Mutating a minibinder against a Penicillium MADS-box protein

The surface this binder covers is an exposed β-strand edge, with a loop at each end and a helix alongside. It belongs to a MADS-box domain-containing protein from Penicillium.

Target sequence: MVVPPKSEANLADAVNQKARRRRRTLFKKASEYSSECGADIHIVLRMKKSGKIFILTSNTKDWPLSPNQLMSYHPTPIHTSPDSP

Starting binder, 75 residues: GNLIIEIEIDPKTGKLTLFDYNTGITVTLPNAKEPTDKLIKAIKKALPNLSKDEIKKLLEQAFKAVRESRAALAQ

A model of the two together, with the target as the first chain:
């Protein structure tokens, strides 16, 4: 009996399933933070390969802040990147 | 009550999916490009807990993200 080799479609499905599961965990935790700690949240994900965009938002009234609103915000928002603490 | 909405947009097909984390209800709409009254009414029917203004603003967030993503790729 010969075990069929995995195809690129099968590997792509597994990667997509992992990404969906991890996104759901991330968004659920963010939603819980918003509810429990009283924060407005807005998360935008763009999948690099497919270009699919996912947005999680906790409010539509005066939220999210536009780039102009952020640039005018006082005190100036703290920016954190993964390459700089 | 917090509004917790996930929006998915497929740039290849224009398919739009909204998922309400509070109710677990999903609505999927093909080839959505702008927040027309038709689109808002279809979403309102599926997610009656959202106001039309909330739906309009969610759609504006979604379509803005697509436009900005496309502009970045064109460069």
């Amino acid at each position: 009996m010969v075990v069929p080799p995995k195809s690129e479609a099968n590997l792509a499905d597994a990667v997509n399933q992992k990404a969906r599961r991890r996104r759901r965990t991330l968004f659920k935790k963010a939603s819980e933070y918003s509810s429990e700690c009283g924060a407005d949240i807005h998360i935008v994900l763009r999948m690099k390969k497919s270009g699919k965009i996912f947005i999680l938002t906790s409010n539509t009234k005066d939220w999210p802040l536009s780039p102009n609103q952020l640039m005018s915000y006082h005190p100036t928002p703290i920016h954190t990147s993964p390459d700089s603490p | 009550g917090n509004l917790i909405i996930e929006i998915e947009i497929d740039p290849k097909t224009g398919k739009l999916t909204l998922f309400d984390y509070n109710t677990g209800i999903t609505v999927t709409l093909p080839n959505a490009k702008e927040p027309t009254d038709k689109l808002i009414k279809a979403i309102k029917k599926a997610l009656p807990n959202l106001s039309k203004d909330e739906i309009k603003k969610l759609l504006e967030q979604a379509f803005k993200a697509v436009r900005e993503s496309r502009a970045a790729l064109a460069q």

All structures and outcomes here come from computer prediction rather than measurement.

At the start, Ile5, Ile7 and Ile9 in the binder's first strand form backbone hydrogen bonds with target Thr57, Ile55 and Ile53. The binder's second helix rests beside this pairing. Each design is made from the best so far, the incumbent, and compared with it.

1. What does Q61T, in the second helix, do to the interaction? It is predicted to loosen it. Binder Gln61 rests against target Pro64, whereas threonine meets target Ile55. Binder Lys57 and Leu58 also leave target Thr60, which may outweigh new hydrogen bonds to target Asn59.

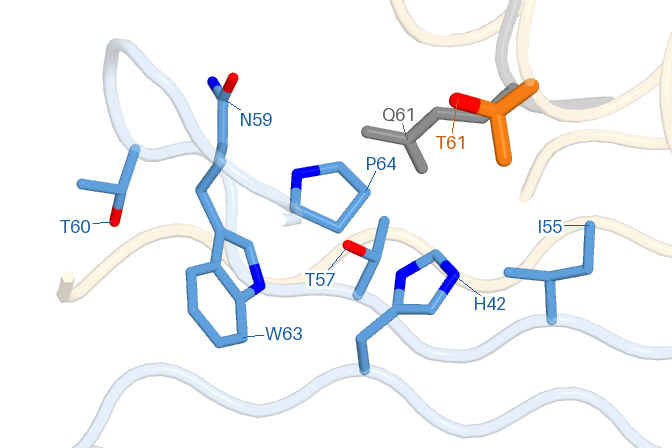
Q61T near target Ile55, Thr60 and Pro64, with the old side chain gray, the new one orange and target residues blue. Here and below, any dashes link polar atoms that lie close in one sampled model; the text follows the consensus of the predictions, so the two can differ.

2. Would P11D with A62R help or hurt? Hurt badly, in the prediction, which finds no reliable placement for the binder. In the incumbent, loop residue Pro11 lies against target Gly51 and Lys52, and helix residue Ala62 grazes target Ile55. A bulky charge may suit that nonpolar spot poorly, but either mutation could be responsible.

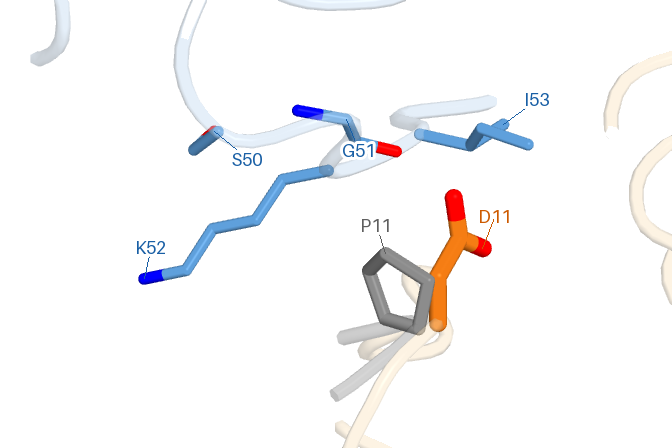
P11D, overlaid on the incumbent's pose, near target Gly51 and Lys52.

3. If we make E8Y and Q61S, do we lose affinity? Yes, predicted affinity falls sharply, and the binder's position becomes uncertain. Tyrosine cannot keep the salt bridge from binder Glu8 to target Lys52, and serine may be too short to reach target Pro64. Their effects cannot be separated.

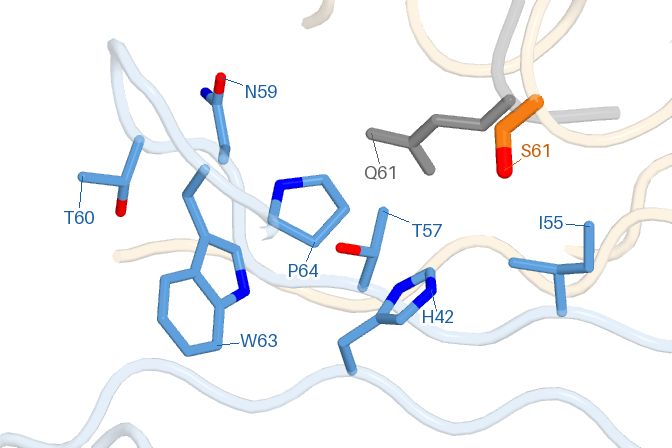
Q61S near target His42, Ile55 and Pro64.

4. Is it true that with I4L and I9D, both in the first strand, the binder binds less well? No, it is predicted to bind about as well, and the incumbent stays. Binder Leu4 keeps target Ser31 but loses Ser58. Binder Asp9 retains the hydrogen bond to target Ile53, plausibly because that bond needs only backbone atoms.

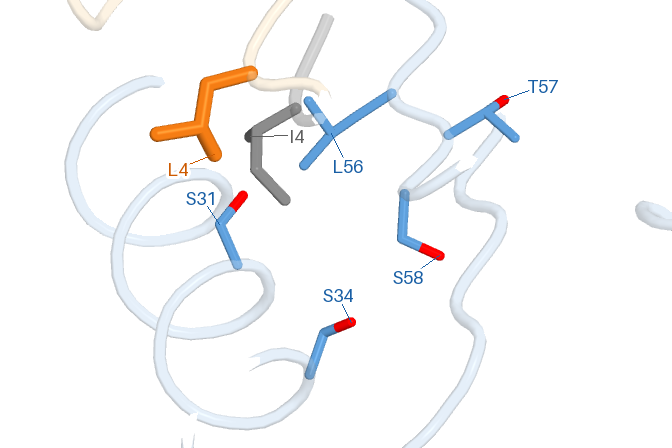
I4L near target Ser31 and Ser58.

5. Is P11T with V66I beneficial, detrimental or neutral? Detrimental, as computed. Binder Thr11 trades proline's contacts with target Gly51 and Lys52 for a hydrogen bond to the Gly51 backbone and contact with Ile53, which binder position 66 stops brushing. The bond between binder Ile5 and target Thr57 goes too, but the previous design tolerates that loss, so the cause is unclear.

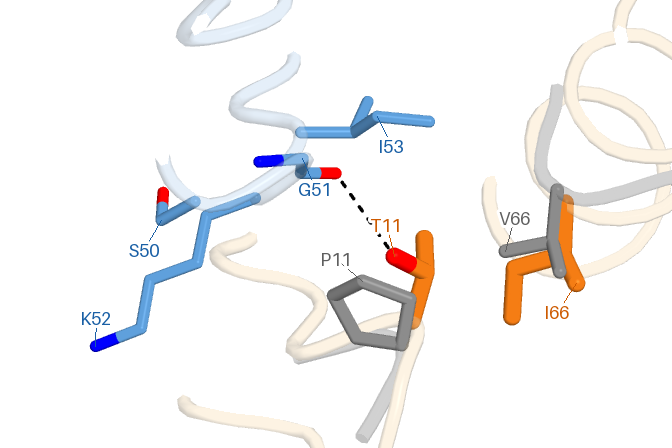
P11T and V66I with target Gly51, Lys52 and Ile53.

6. What do T26S and Q61T together do to the interaction? They tighten it in the prediction, and this design becomes the incumbent. Binder Ser26, in the third strand, has no lasting target contact, while Thr61 only skims target His42, Ile55 and Pro64. Binder Leu3 gains a backbone bond to target Asn59, and binder Ile4 reaches target Ile41 and Leu56. Since Q61T alone hurts, T26S appears to matter, perhaps indirectly.

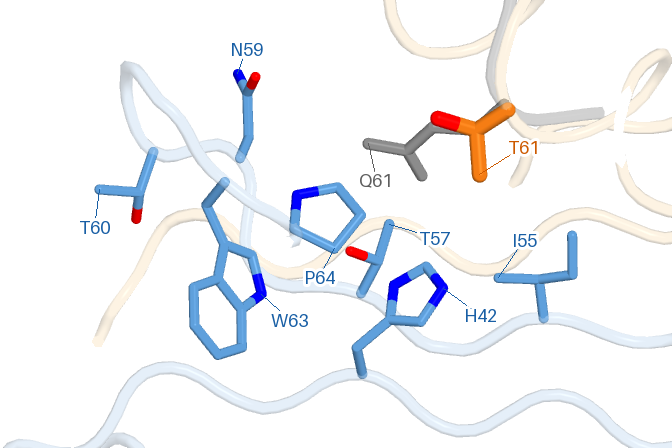
Q61T among target His42, Ile55 and Pro64.

7. Would I5R with Y21M help or hurt? The pair is predicted to hurt greatly, leaving no trustworthy bound arrangement. The incumbent's Ile5 pairs with target Thr57, and its loop residue Tyr21 covers target Ser31 and Leu56. Losing a strand-favoring isoleucine, an aromatic ring, or both may undermine the interface.

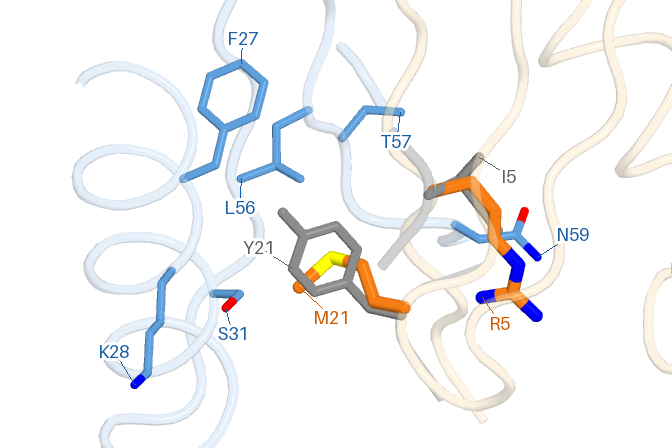
Y21M and I5R, overlaid on the incumbent's pose, near target Ser31, Leu56 and Thr57.

8. If we make T36S, do we lose affinity? No, predicted affinity is kept, though the mutation is not carried forward. Neither side chain at this binder loop position engages the target steadily, so the missing methyl group probably matters little.

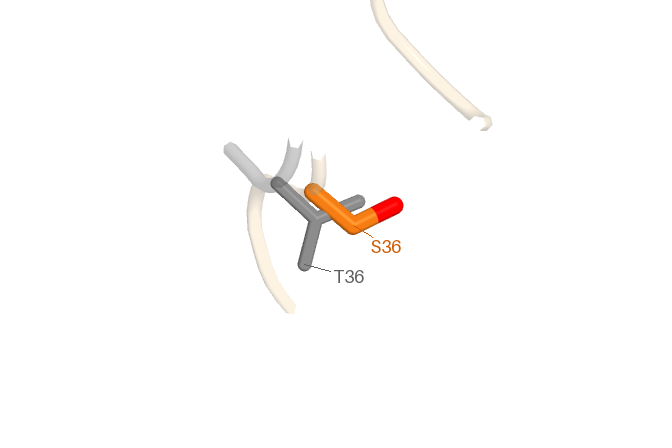
T36S, with no target residue close enough to draw.

9. Is it true that I5N with I7M weakens binding? Yes, predicted binding is far weaker. Binder Met7 preserves both backbone pairing and side-chain contact with target Ile55, but binder Asn5 loses the backbone bond to target Thr57. Asparagine favors strands less than isoleucine does, which casts suspicion on position 5 without isolating it.

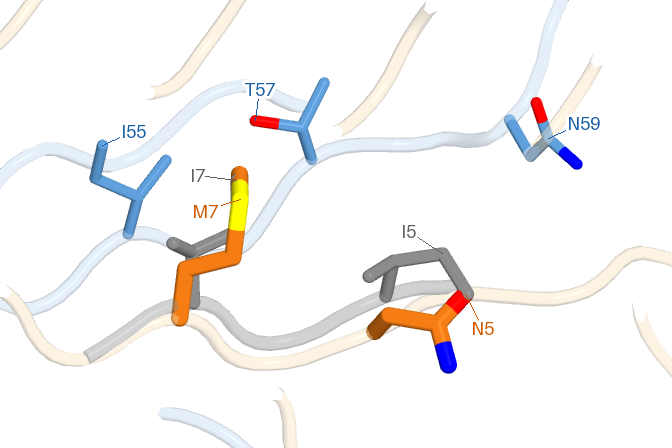
I7M and I5N beside target Ile55, Thr57 and Asn59.

10. Which word fits D10N with K57T: beneficial, detrimental or neutral? Detrimental, by prediction. Binder Asn10 still touches target Lys52, though without a complementary charge. In the binder's second helix, Lys57 donates hydrogen bonds to the backbone of target Thr60 and Trp63, whereas the shorter threonine merely grazes Trp63. Either loss could count.

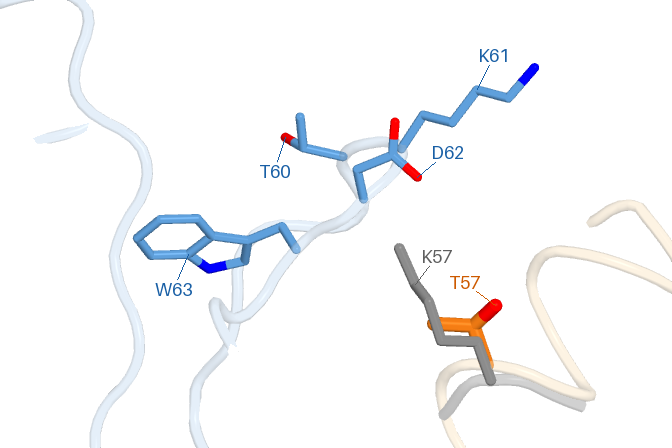
K57T near target Thr60 and Trp63.

11. What does I4L alone do to the interaction? It loosens the modelled interaction. Leucine keeps target Ser31 and Ser58 but gives up Ile41 and Leu56, and binder Leu3 loses its backbone bond to target Asn59. Isoleucine's branching seems to fit this hydrophobic patch better. The starting binder has none of those contacts to lose, which may explain why it tolerates I4L alongside I9D.

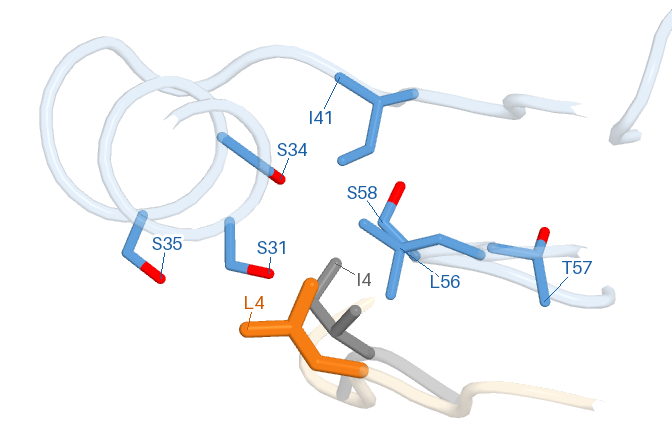
I4L among target Ser31, Ile41, Leu56 and Ser58.

12. Would D10W with A65V help or hurt? Hurt, by a large predicted margin. Binder Trp10 stays against target Lys52, and Val65, in the binder's helix, adds target Val44 and Ile55 to alanine's contact with Ile53. These contacts do not explain the drop, though crowding or the lost negative charge might.

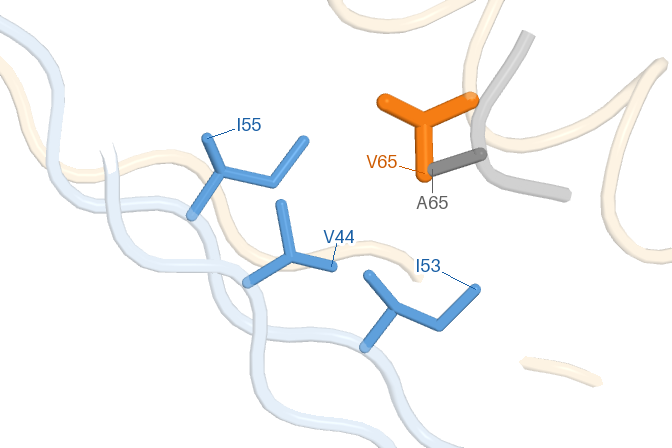
A65V facing target Val44, Ile53 and Ile55.

13. Do L50N and A62L cost us affinity? Yes, computed affinity drops steeply, and no dependable binding geometry emerges. The incumbent's Leu50, in a loop, and Ala62 only brush target Asn59 and Ile55, respectively. Both designs that enlarge Ala62 fare very poorly, suggesting limited room, although each carries another mutation.

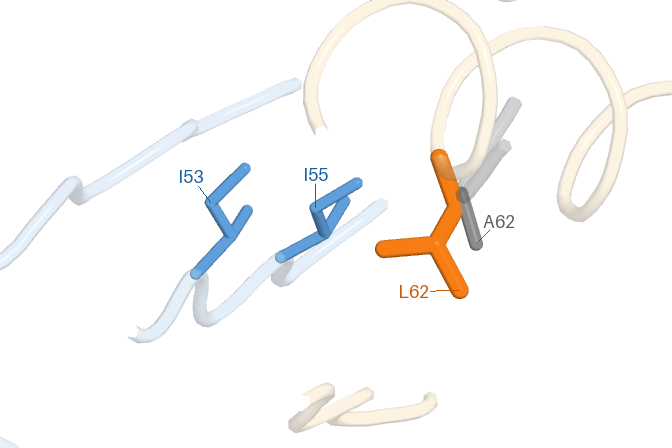
A62L near target Ile53 and Ile55.

14. Is it true that with F19Y and R70K the binder binds less well? No, it is predicted to bind better, and both mutations join the incumbent. Neither binder position, 19 in the second strand or 70 in the second helix, touches the target consistently before or after. Binder Leu3 gains contact with target Asn59, but the contacts offer little further explanation.

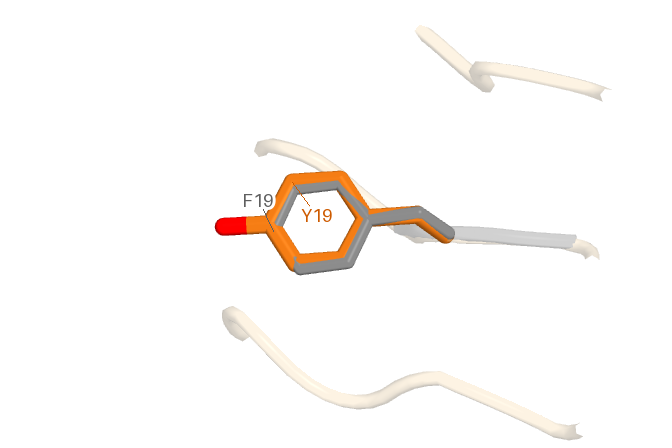
F19Y, with no target residue close enough to draw.

15. Is D10E with L73I beneficial, detrimental or neutral? Strongly detrimental, as modelled. Binder Glu10 turns a simple contact with target Lys52 into a salt bridge, binder Asn2 gains hydrogen bonds to target Ser34, and binder helix position 73 stays out of the interface. These attractive-looking contacts leave the result unexplained.

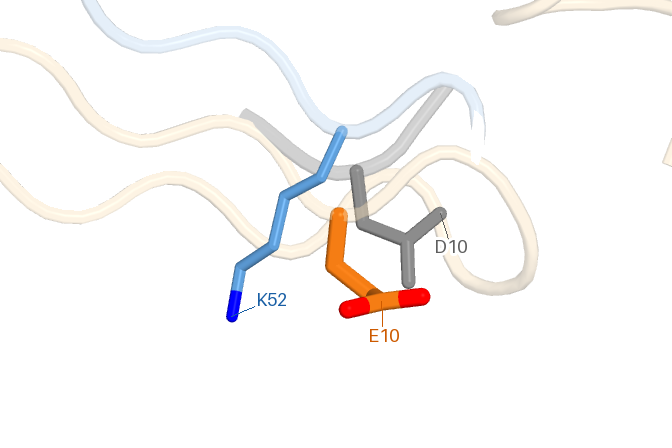
D10E beside target Lys52.

16. What do E8D and K12Y do to the interaction? Nothing notable; the predicted interaction holds, and the incumbent stays. Binder Asp8 lies against target Phe54 as glutamate does, and binder loop position 12 only skims target Ser50 either way, so both sites seem to allow some latitude.

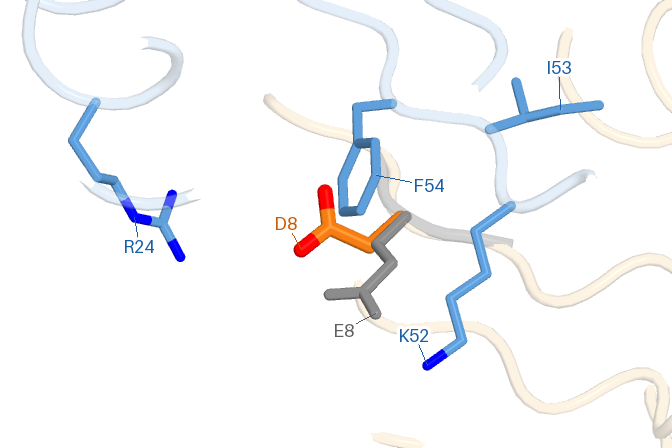
E8D near target Lys52 and Phe54.

17. Would L3F with I4K help or hurt? Hurt, the prediction says. Binder Phe3 spreads over target Thr57 through Thr60 but lacks the backbone bond to Asn59. Binder Lys4 hydrogen-bonds to target Ser35 while leaving Ile41 and Leu56. These losses echo I4L alone, suggesting that the new contacts are poor substitutes.

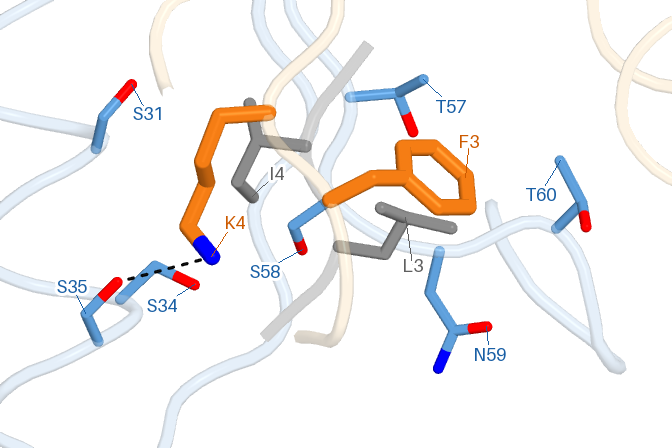
I4K and L3F near target Ser31, Ser35 and Asn59.

18. If we make L3P, do we lose affinity? No, we gain predicted affinity, and this design becomes the incumbent. In the loop before the binder's first strand, proline keeps the backbone bond to target Asn59, while leucine's other contact with that residue passes to binder Ile5. Proline's ring may hold the backbone in a shape ready for pairing.

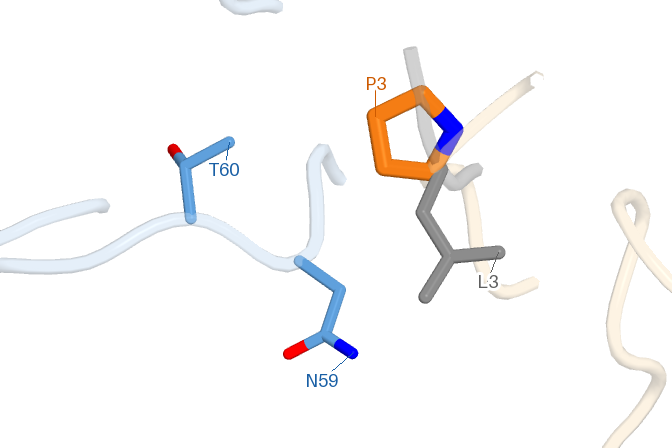
L3P beside target Asn59 and Thr60.

19. Is it true that P3E weakens binding? No, predicted binding is about the same, and proline stays. Glutamate keeps the backbone bond to target Asn59 and adds hydrogen bonding and packing there, while binder Ile5 loses its contact with Asn59. The added interactions may offset the loss of proline's rigidity.

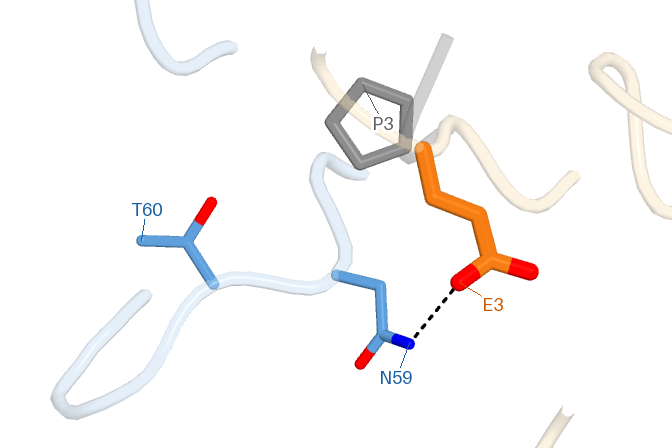
P3E beside target Asn59 and Thr60.

The best overall is design 18, which carries L3P, F19Y, T26S, Q61T and R70K. It is predicted to bind far better than the start, with a confidently modelled interface.

Final sequence: GNPIIEIEIDPKTGKLTLYDYNTGISVTLPNAKEPTDKLIKAIKKALPNLSKDEIKKLLETAFKAVRESKAALAQ

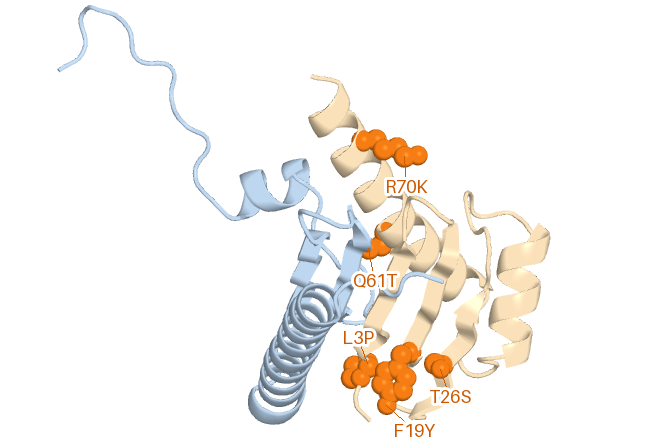
The final complex, with the target pale blue, the binder pale orange and side chains that differ from the start as orange spheres.

The predictions favor a binder that extends the target's sheet, with binder positions 3, 5, 7 and 9 bonded through their backbones to target Asn59, Thr57, Ile55 and Ile53. On the binder, proline or glutamate suits position 3, isoleucine at 4 fits target Ile41 and Leu56, and a strand-favoring residue seems safest at 5. Binder Asp10 beside target Lys52 and binder Tyr21 over target Leu56 look worth keeping, although the evidence comes from paired mutations.

With the same caution, the predictions favor a binder helix with a long hydrogen-bond donor at 57 and small side chains at 62 and 65, facing target Ile55 and Ile53. Binder Thr61 is favored only in the company of Ser26. The things to avoid appear to be bulk on that helix face, leucine or lysine at position 4, and extra side-chain contacts bought at the expense of backbone pairing.